# Designing a minibinder against Cmr5

The target is the CRISPR type III-B/RAMP module-associated protein Cmr5 from Pyrobaculum sp.

Target sequence: MMRSRSLDLAVRCVEALKAVFGDQPDVLEGFRSRAREAAAQLYYSGLPYAATYMAAKASKEREKGGGWVSGSALMEQALREADLKALFERWRREEAVKDTAYELYGACIMRALRELASLDATDFLALVDKLNSPETQAVAGATVSEFAEWLKRLAEAAVP

Starting binder: DDDDDSEDERQLRRAMERFAGMLKRQFRYAKENDDEEELEDVIDVAKVMYLFLKARIKKHNLGGFQELLDKFFRILFRFLNSRKNQ

Folding the sequences together gives this model.
């Protein structure tokens, strides 16, 4: 009997996380915290708010150049990237990830929206627009919530 | 001309309205449940969403919308901050 698609993706997310950030326990702990928090948030606040929240919390002031690094731009990279491990490796090299791991967790949610909920948006504003449609919320909400529950369980097992 | 908006302009207006709606709904939910951490989070999220939309205006050369964005979020922040203290 084949594993569910949501479990398969959650496994890939945690495997990518451990492969790239396994030597950074604070990042792993941050990811686990986000996974625990988001499972409840998806249930009580819904998918459009949860996705927006992750993008907002991933945002930070640019350390050089005086601009603003938009969390939505990071989420858009996650929507476009086929290989989560490669994305995480690039983000590690670019020092784009904080110990809170909103970027890493948000990327996993973006992959779930694309792969499990079949959302083909690559722009964050377009994504929010699609998430607010009634037909999308009914199917995507349940599917992403199942994924988030698996991700929470796997993150709890992967982090001491 | 007067009513001819680009897709970028329409998307910006929709995003402002949807973000405000989501933030107001979440704020009321947090307030009803006495969740002070979530009340603070909603305000922080609103601040970052303002900066996100501001950056998008600059990126897409929609500078004529900066004043609208500022007015919209000024009213929203006034609402959120006044309700937090009640």
């Amino acid at each position: 009997m084949m594993r569910s698609r949501s479990l398969d993706l959650a496994v890939r997310c945690v495997e990518a996380l451990k492969a790239v950030f396994g030597d950074q326990p604070d990042v792993l702990e941050g990811f686990r915290s986000r996974a625990r928090e988001a499972a409840a948030q998806l249930y009580y606040s819904g998918l459009p708010y949860a996705a927006t929240y992750m993008a907002a919390k991933a945002s930070k002031e640019r350390e050089k150049g005086g601009g603003w690094v938009s969390g939505s731009a990071l989420m858009e990279q996650a929507l476009r990237e086929a290989d989560l491990k490669a994305l995480f490796e690039r983000w590690r090299r670019e020092e784009a990830v904080k110990d809170t791991a909103y970027e890493l967790y948000g990327a996993c949610i973006m992959r779930a929206l694309r792969e499990l909920a079949s959302l083909d948006a690559t722009d964050f504003l377009a994504l929010v627009d699609k998430l607010n449609s009634p037909e999308t919320q009914a199917v995507a909400g349940a599917t992403v919530s199942e994924f988030a529950e698996w991700l929470k369980r796997l993150a709890e097992a992967a982090v001491p | 001309d007067d009513d001819d908006d680009s897709e970028d302009e329409r998307q910006l207006r929709r995003a402002m309205e949807r973000f405000a709606g989501m933030l107001k709904r979440q704020f009321r939910y947090a307030k009803e449940n006495d969740d002070e951490e979530e009340l603070e989070d909603v305000i922080d999220v609103a601040k970052v969403m303002y900066l996100f939309l501001k950056a998008r205006i600059k990126k897409h050369n929609l500078g004529g919308f900066q004043e609208l964005l500022d007015k919209f979020f000024r009213i929203l922040f006034r609402f959120l901050n006044s309700r937090k203290n009640q």

Nothing here is measured in a lab: every structure and every effect is a computed prediction.

## V45D

If we swap in V45D, does the binder hold the target any differently?

Result: Yes, it is predicted to lose much of its hold. Binder Val45, on helix 2, packs against target Tyr53, whereas the aspartate variant has no reliable pose. Burying a charge against an aromatic ring is probably costly.

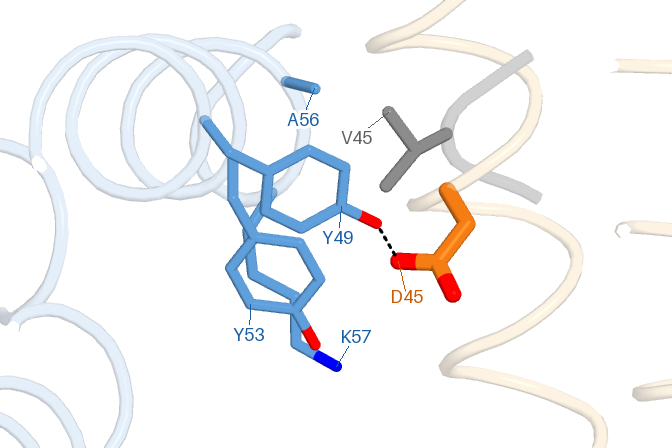
V45D near target Tyr49, Tyr53, Ala56 and Lys57, with the old side chain gray, the new one orange and target residues blue. Dashes in these pictures mark polar contacts in a single prediction; some don't hold up in repeat predictions, and the text doesn't count them.

## V45D and F52E

How would you describe the impact of V45D with F52E on binding?

Result: Strongly negative, the prediction says. Binder Phe52, also on helix 2, normally rests against target Ser72, Phe124 and Leu125, but this variant cannot be placed with confidence. V45D is already very damaging alone, so we learn little about F52E.

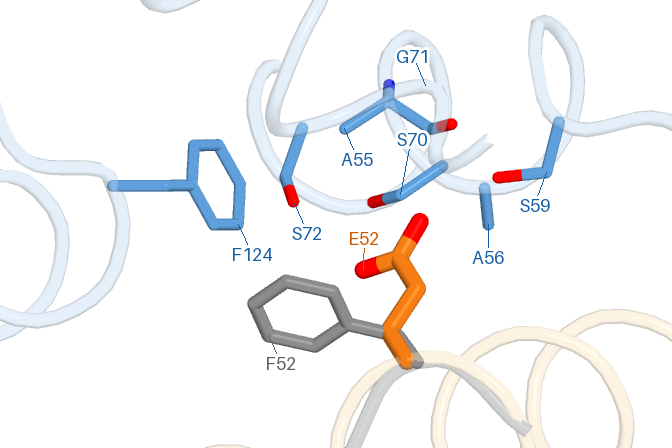
F52E, overlaid on the earlier pose, near target Ser70, Ser72 and Phe124.

## R56M

So if we introduce R56M, does binding go down?

Result: Yes, predicted binding drops. Binder Arg56, further along helix 2, lies against target Leu125. Methionine keeps a long hydrocarbon chain yet yields no dependable pose, suggesting that arginine's charged tip matters.

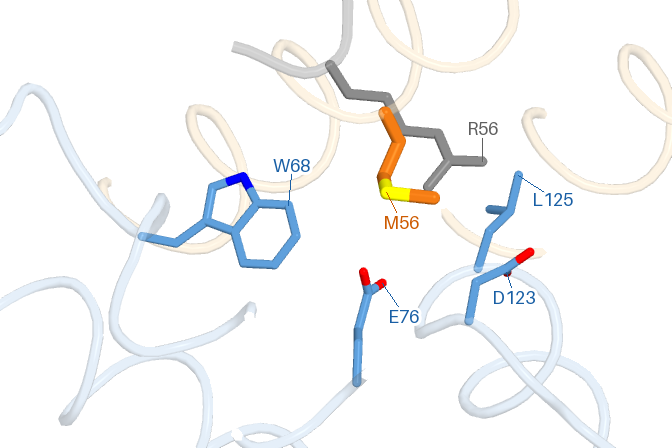
R56M near target Glu76, Asp123 and Leu125.

## V48F

Is binding impaired by V48F?

Result: Not at all; it is predicted to be greatly enhanced. Binder Val48, on helix 2, reaches only target Ala56. Phenylalanine keeps that contact and adds Thr52, Ala55, Ser59, Ser72 and Phe124, apparently filling a hollow that valine leaves open. This variant becomes the parent sequence, on which further substitutions are made.

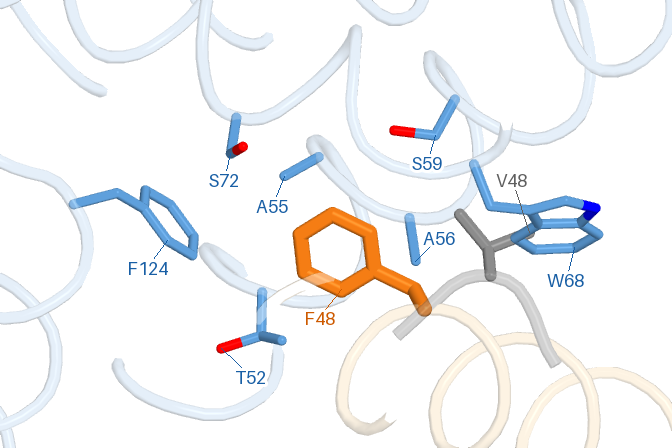
V48F among target Thr52, Ala55, Ala56, Ser59, Ser72 and Phe124.

## D3E

Can the D3E variant out-bind the parent sequence?

Result: No, they are predicted to roughly tie. Binder position 3 lies in a loop, where neither acidic side chain steadily touches the target. The parent sequence keeps Asp3.

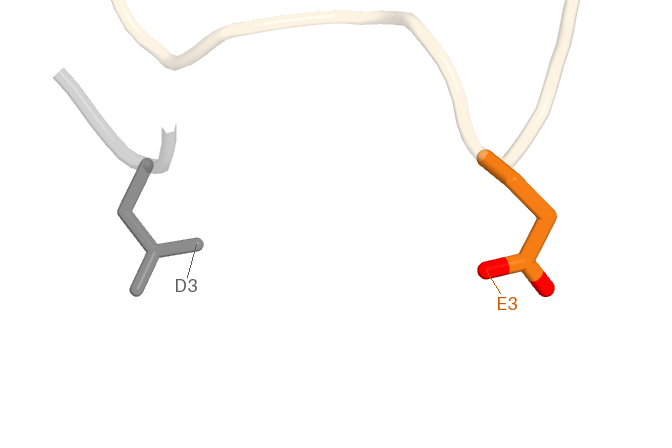
D3E, with the old binder overlaid on the new pose and no target residue close enough to draw.

## V45F and R56K

With V45F and R56K swapped in, does the binder's hold change?

Result: Yes, the modelled hold is far weaker, and both are discarded. In the parent sequence, binder Val45 touches target Tyr49, Tyr53 and Ala56. Phenylalanine adds target Thr52, but binder Phe48 loses that same residue, hinting at crowding. Lysine also drops the salt bridge that binder Arg56 now makes with target Asp123. Either substitution could be responsible.

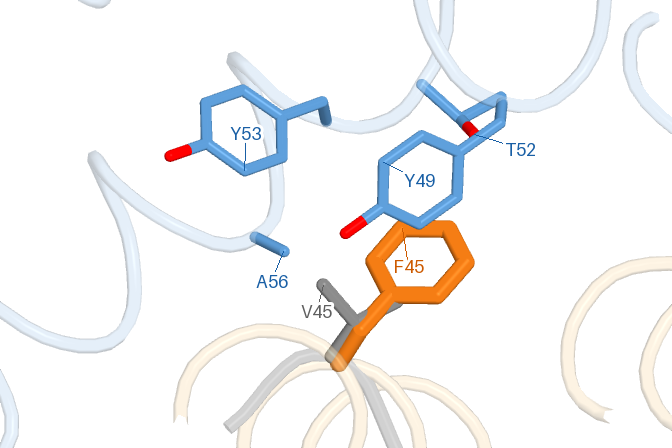
V45F near target Tyr49, Thr52, Tyr53 and Ala56.

## K47M

What impact does K47M have on binding?

Result: Negative, by prediction, so Lys47 stays. At this helix 2 position of the binder, lysine and methionine both lean on target Trp68. The contacts do not explain the decline.

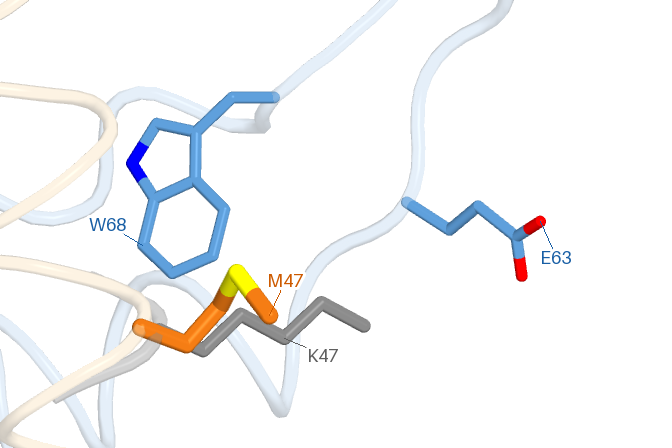
K47M near target Glu63 and Trp68.

## R18Q and V45R

If we introduce R18Q and V45R, does binding go down?

Result: Yes, it is predicted to drop steeply, with no trustworthy pose. Binder Arg18, on helix 1, forms a salt bridge with target Asp129 and touches Asn132; neutral glutamine cannot supply that charge. Arginine at binder position 45 brings bulk and charge to valine's nonpolar contacts. Both are plausible causes, and neither is kept.

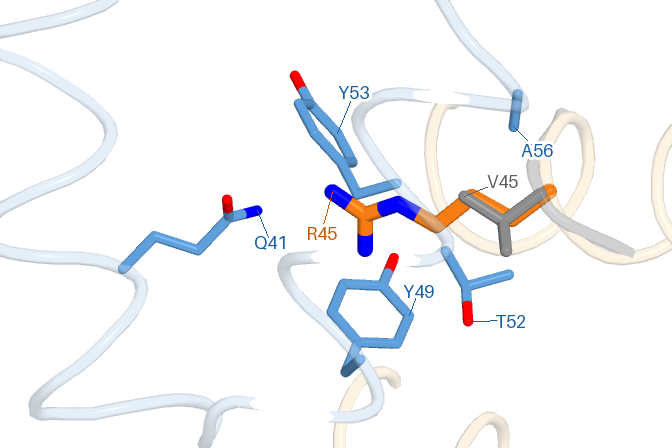
V45R, overlaid on the earlier pose, near target Tyr49, Thr52, Tyr53 and Ala56.

## V45P and F52E

Is binding impaired by V45P with F52E?

Result: Yes, the model finds it impaired, so the pair is set aside. Binder Pro45 retains target Tyr49 and Tyr53 but loses Ala56, and proline may strain helix 2. Binder Glu52 trades phenylalanine's packing for hydrogen bonds to target Ser70 and Ser72. Gains elsewhere, including a salt bridge from binder Asp44 to target Lys57, do not compensate.

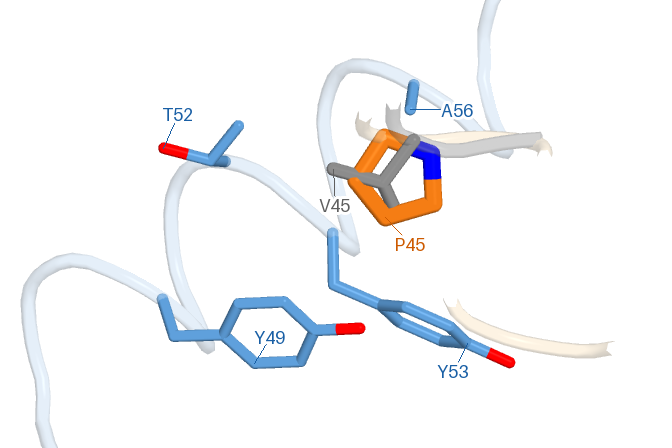
V45P near target Tyr49, Thr52, Tyr53 and Ala56.

## V45G

Can the V45G variant out-bind the parent sequence?

Result: No, it is predicted to fall far short, and its placement is uncertain. Glycine removes the binder side chain that meets target Tyr49, Tyr53 and Ala56, and it tends to loosen helices. Avoiding charge here is apparently not enough, and Val45 stays.

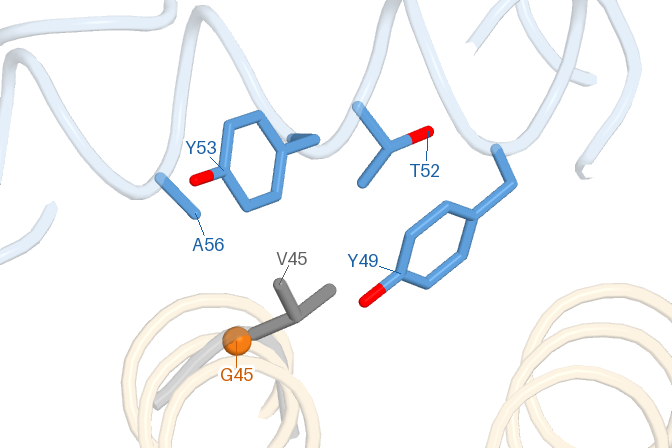
V45G, overlaid on the earlier pose, near target Tyr49, Thr52, Tyr53 and Ala56.

## D41L and R56K

Does swapping in D41L and R56K change the binder's hold?

Result: Yes, the computed hold weakens sharply, and neither is retained. Binder Asp41, on helix 2, hydrogen-bonds to target Tyr53 and forms a salt bridge with Lys57. Leucine merely packs against Tyr53, and binder Val45 loses target Ala56. Binder Lys56 keeps the bridge to target Asp123 this time, which points toward D41L without isolating it.

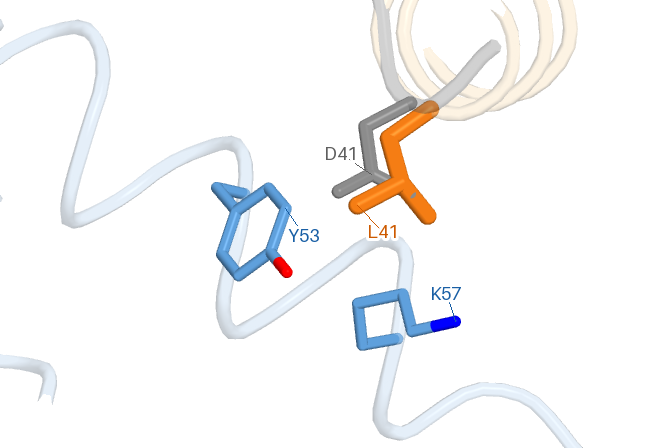
D41L near target Tyr53 and Lys57.

## M49L and F52E

How would you describe the impact of M49L with F52E?

Result: Positive, the prediction says, and this becomes the parent sequence. Binder Leu49 packs against target Thr52, as methionine does. Binder Glu52 gives up target Phe124 but keeps Leu125 and hydrogen-bonds to Ser72, which may suit this partly polar patch.

Elsewhere, binder Phe19, Met22 and Val42 gain contact with target Asp129, Thr52 and Tyr49, respectively, while binder Arg14 loses its salt bridge to Asp129. Neither substitution is tested alone, so the credit belongs to the pair.

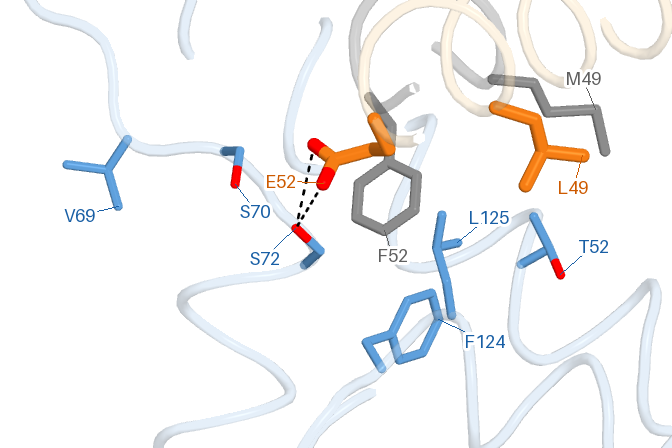
F52E and M49L near target Thr52, Ser72, Phe124 and Leu125.

## E7A

So if we introduce E7A, does binding go down?

Result: No, predicted binding holds about steady. Binder position 7, early in helix 1, has no lasting target contact as glutamate or alanine. The parent sequence keeps Glu7.

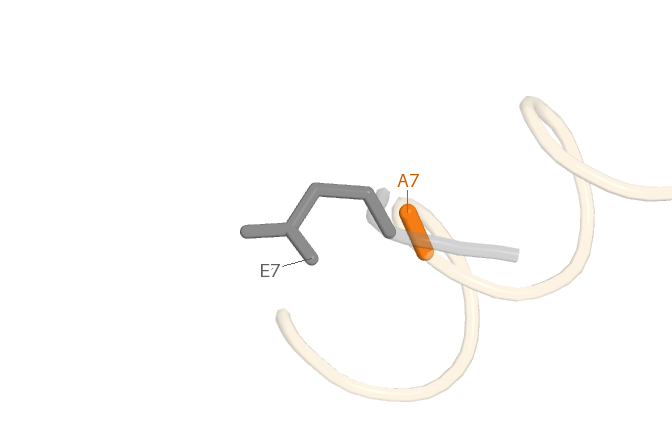
E7A, with no target residue close enough to draw.

## F27M

Is binding impaired by F27M?

Result: No, it is predicted to be roughly preserved, and Phe27 stays. Neither side chain at this helix 1 position steadily meets the target. Packing against target Tyr49 shifts from binder Val42 to binder Glu38, with little apparent consequence.

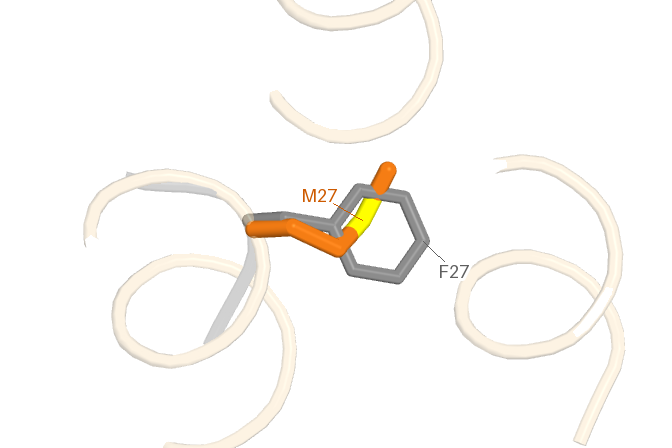
F27M, with no target residue close enough to draw.

## Y29P and V45M

Can a variant with Y29P and V45M out-bind the parent sequence?

Result: No, it falls short in the prediction and is dropped. Proline removes binder Tyr29's contact with target Tyr44 and may disturb helix 1. Binder Met45 keeps target Tyr49, Thr52 and Tyr53 but loses Ala56. Hydrogen bonds from binder Glu38 to target Tyr49 and binder Asp41 to target Tyr53 also disappear. The two effects cannot be separated.

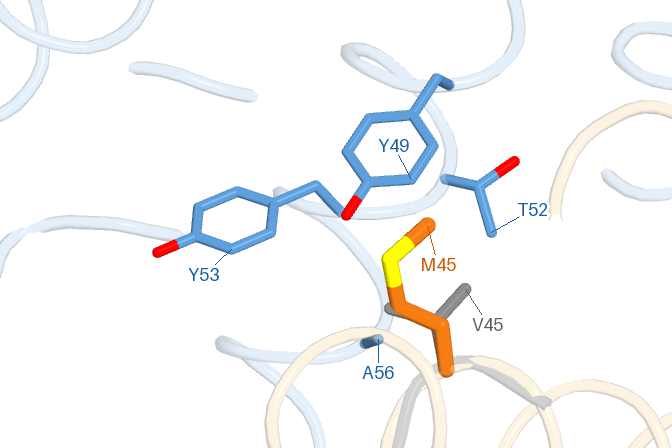
V45M near target Tyr49, Thr52, Tyr53 and Ala56.

## Q26W and V45E

If we swap in Q26W and V45E, does the binder hold on any differently?

Result: Yes, it is predicted to hold far less well, and no convincing pose emerges. Binder Gln26, on helix 1, hydrogen-bonds to target Ser45 and lies against Tyr49, an arrangement bulky tryptophan may not match. Glutamate at binder position 45 echoes the charge of V45D. Either could contribute, and neither carries forward.

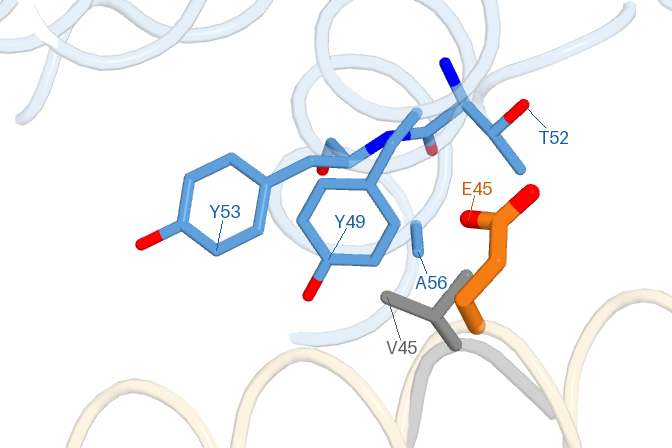
V45E, overlaid on the earlier pose, near target Tyr49, Thr52, Tyr53 and Ala56.

## F19Y and M22L

What impact do F19Y and M22L have on binding?

Result: Negative, as modelled, so helix 1 stays unchanged. Binder Phe19 packs against target Leu125, Val128 and Asp129; tyrosine adds hydrogen bonds to Asp129 and the Leu125 backbone. Binder Leu22 keeps target Pro48 and Tyr49 but misses Thr52, which methionine reaches. Hydrogen bonds must repay the cost of displacing water, so gaining them need not help, though either substitution may be the cause.

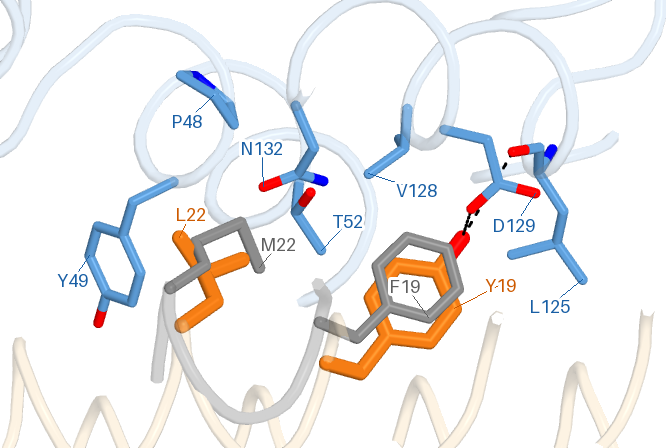
F19Y and M22L near target Pro48, Tyr49, Thr52, Leu125, Val128 and Asp129.

## F48L

If we introduce F48L, does binding go down?

Result: Yes, predicted binding drops, so Phe48 stays. Binder Leu48 retains target Ala55 and Ala56 but loses Thr52, Ser59, Ser72 and Phe124. Binder Met22 also loses target Thr52, although binder Glu38 gains packing against target Tyr49. Like valine, leucine seems too small for the hollow.

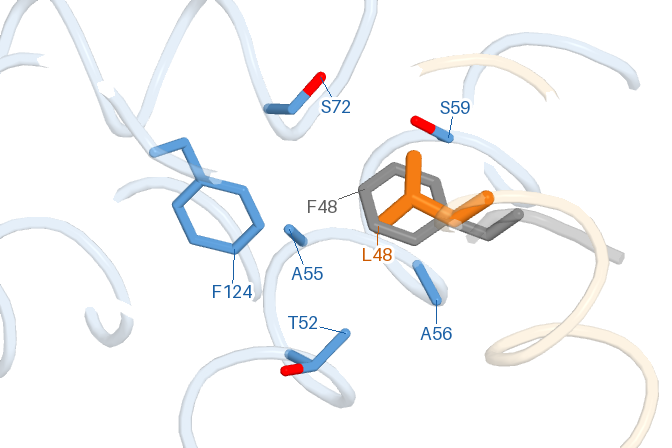
F48L among target Thr52, Ala55, Ala56, Ser59, Ser72 and Phe124.

## What this target wants from a binder

The best design carries V48F, M49L and F52E. It has a confidently modelled interface and is predicted to bind far better than the starting binder.

Final binder: DDDDDSEDERQLRRAMERFAGMLKRQFRYAKENDDEEELEDVIDVAKFLYLELKARIKKHNLGGFQELLDKFFRILFRFLNSRKNQ

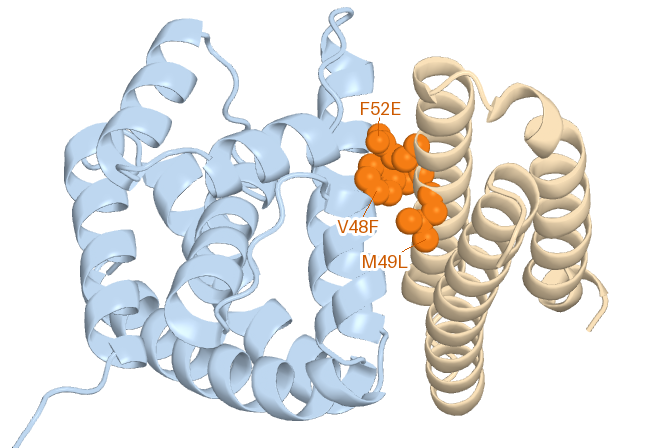
The final complex, with the target pale blue, the binder pale orange and side chains that differ from the start as orange spheres.

On binder helix 2, the predictions favor a large aromatic ring at position 48, reaching from target Ala56 to Phe124, and compact, nonpolar valine at 45, against target Tyr49, Thr52, Tyr53 and Ala56. Leu49 and Glu52 are favored as a pair. They also favor keeping Lys47 beside target Trp68, Asp41 opposite target Tyr53 and Lys57, and Arg56 bridging to target Glu76 and Asp123.

On helix 1, the favored design keeps nonpolar Phe19 and Met22 for packing, Arg18 for target Asp129, Gln26 for target Ser45 and Tyr29 for target Tyr44. These, like Asp41, are only changed in pairs, so their individual importance is less certain.

The predictions argue against smaller side chains at binder position 48, methionine at 47 or 56, and replacing Val45: every variant that does so fares worse, though only aspartate and glycine are tested alone. Substitutions away from the interface, at 3, 7 and 27, make little predicted difference.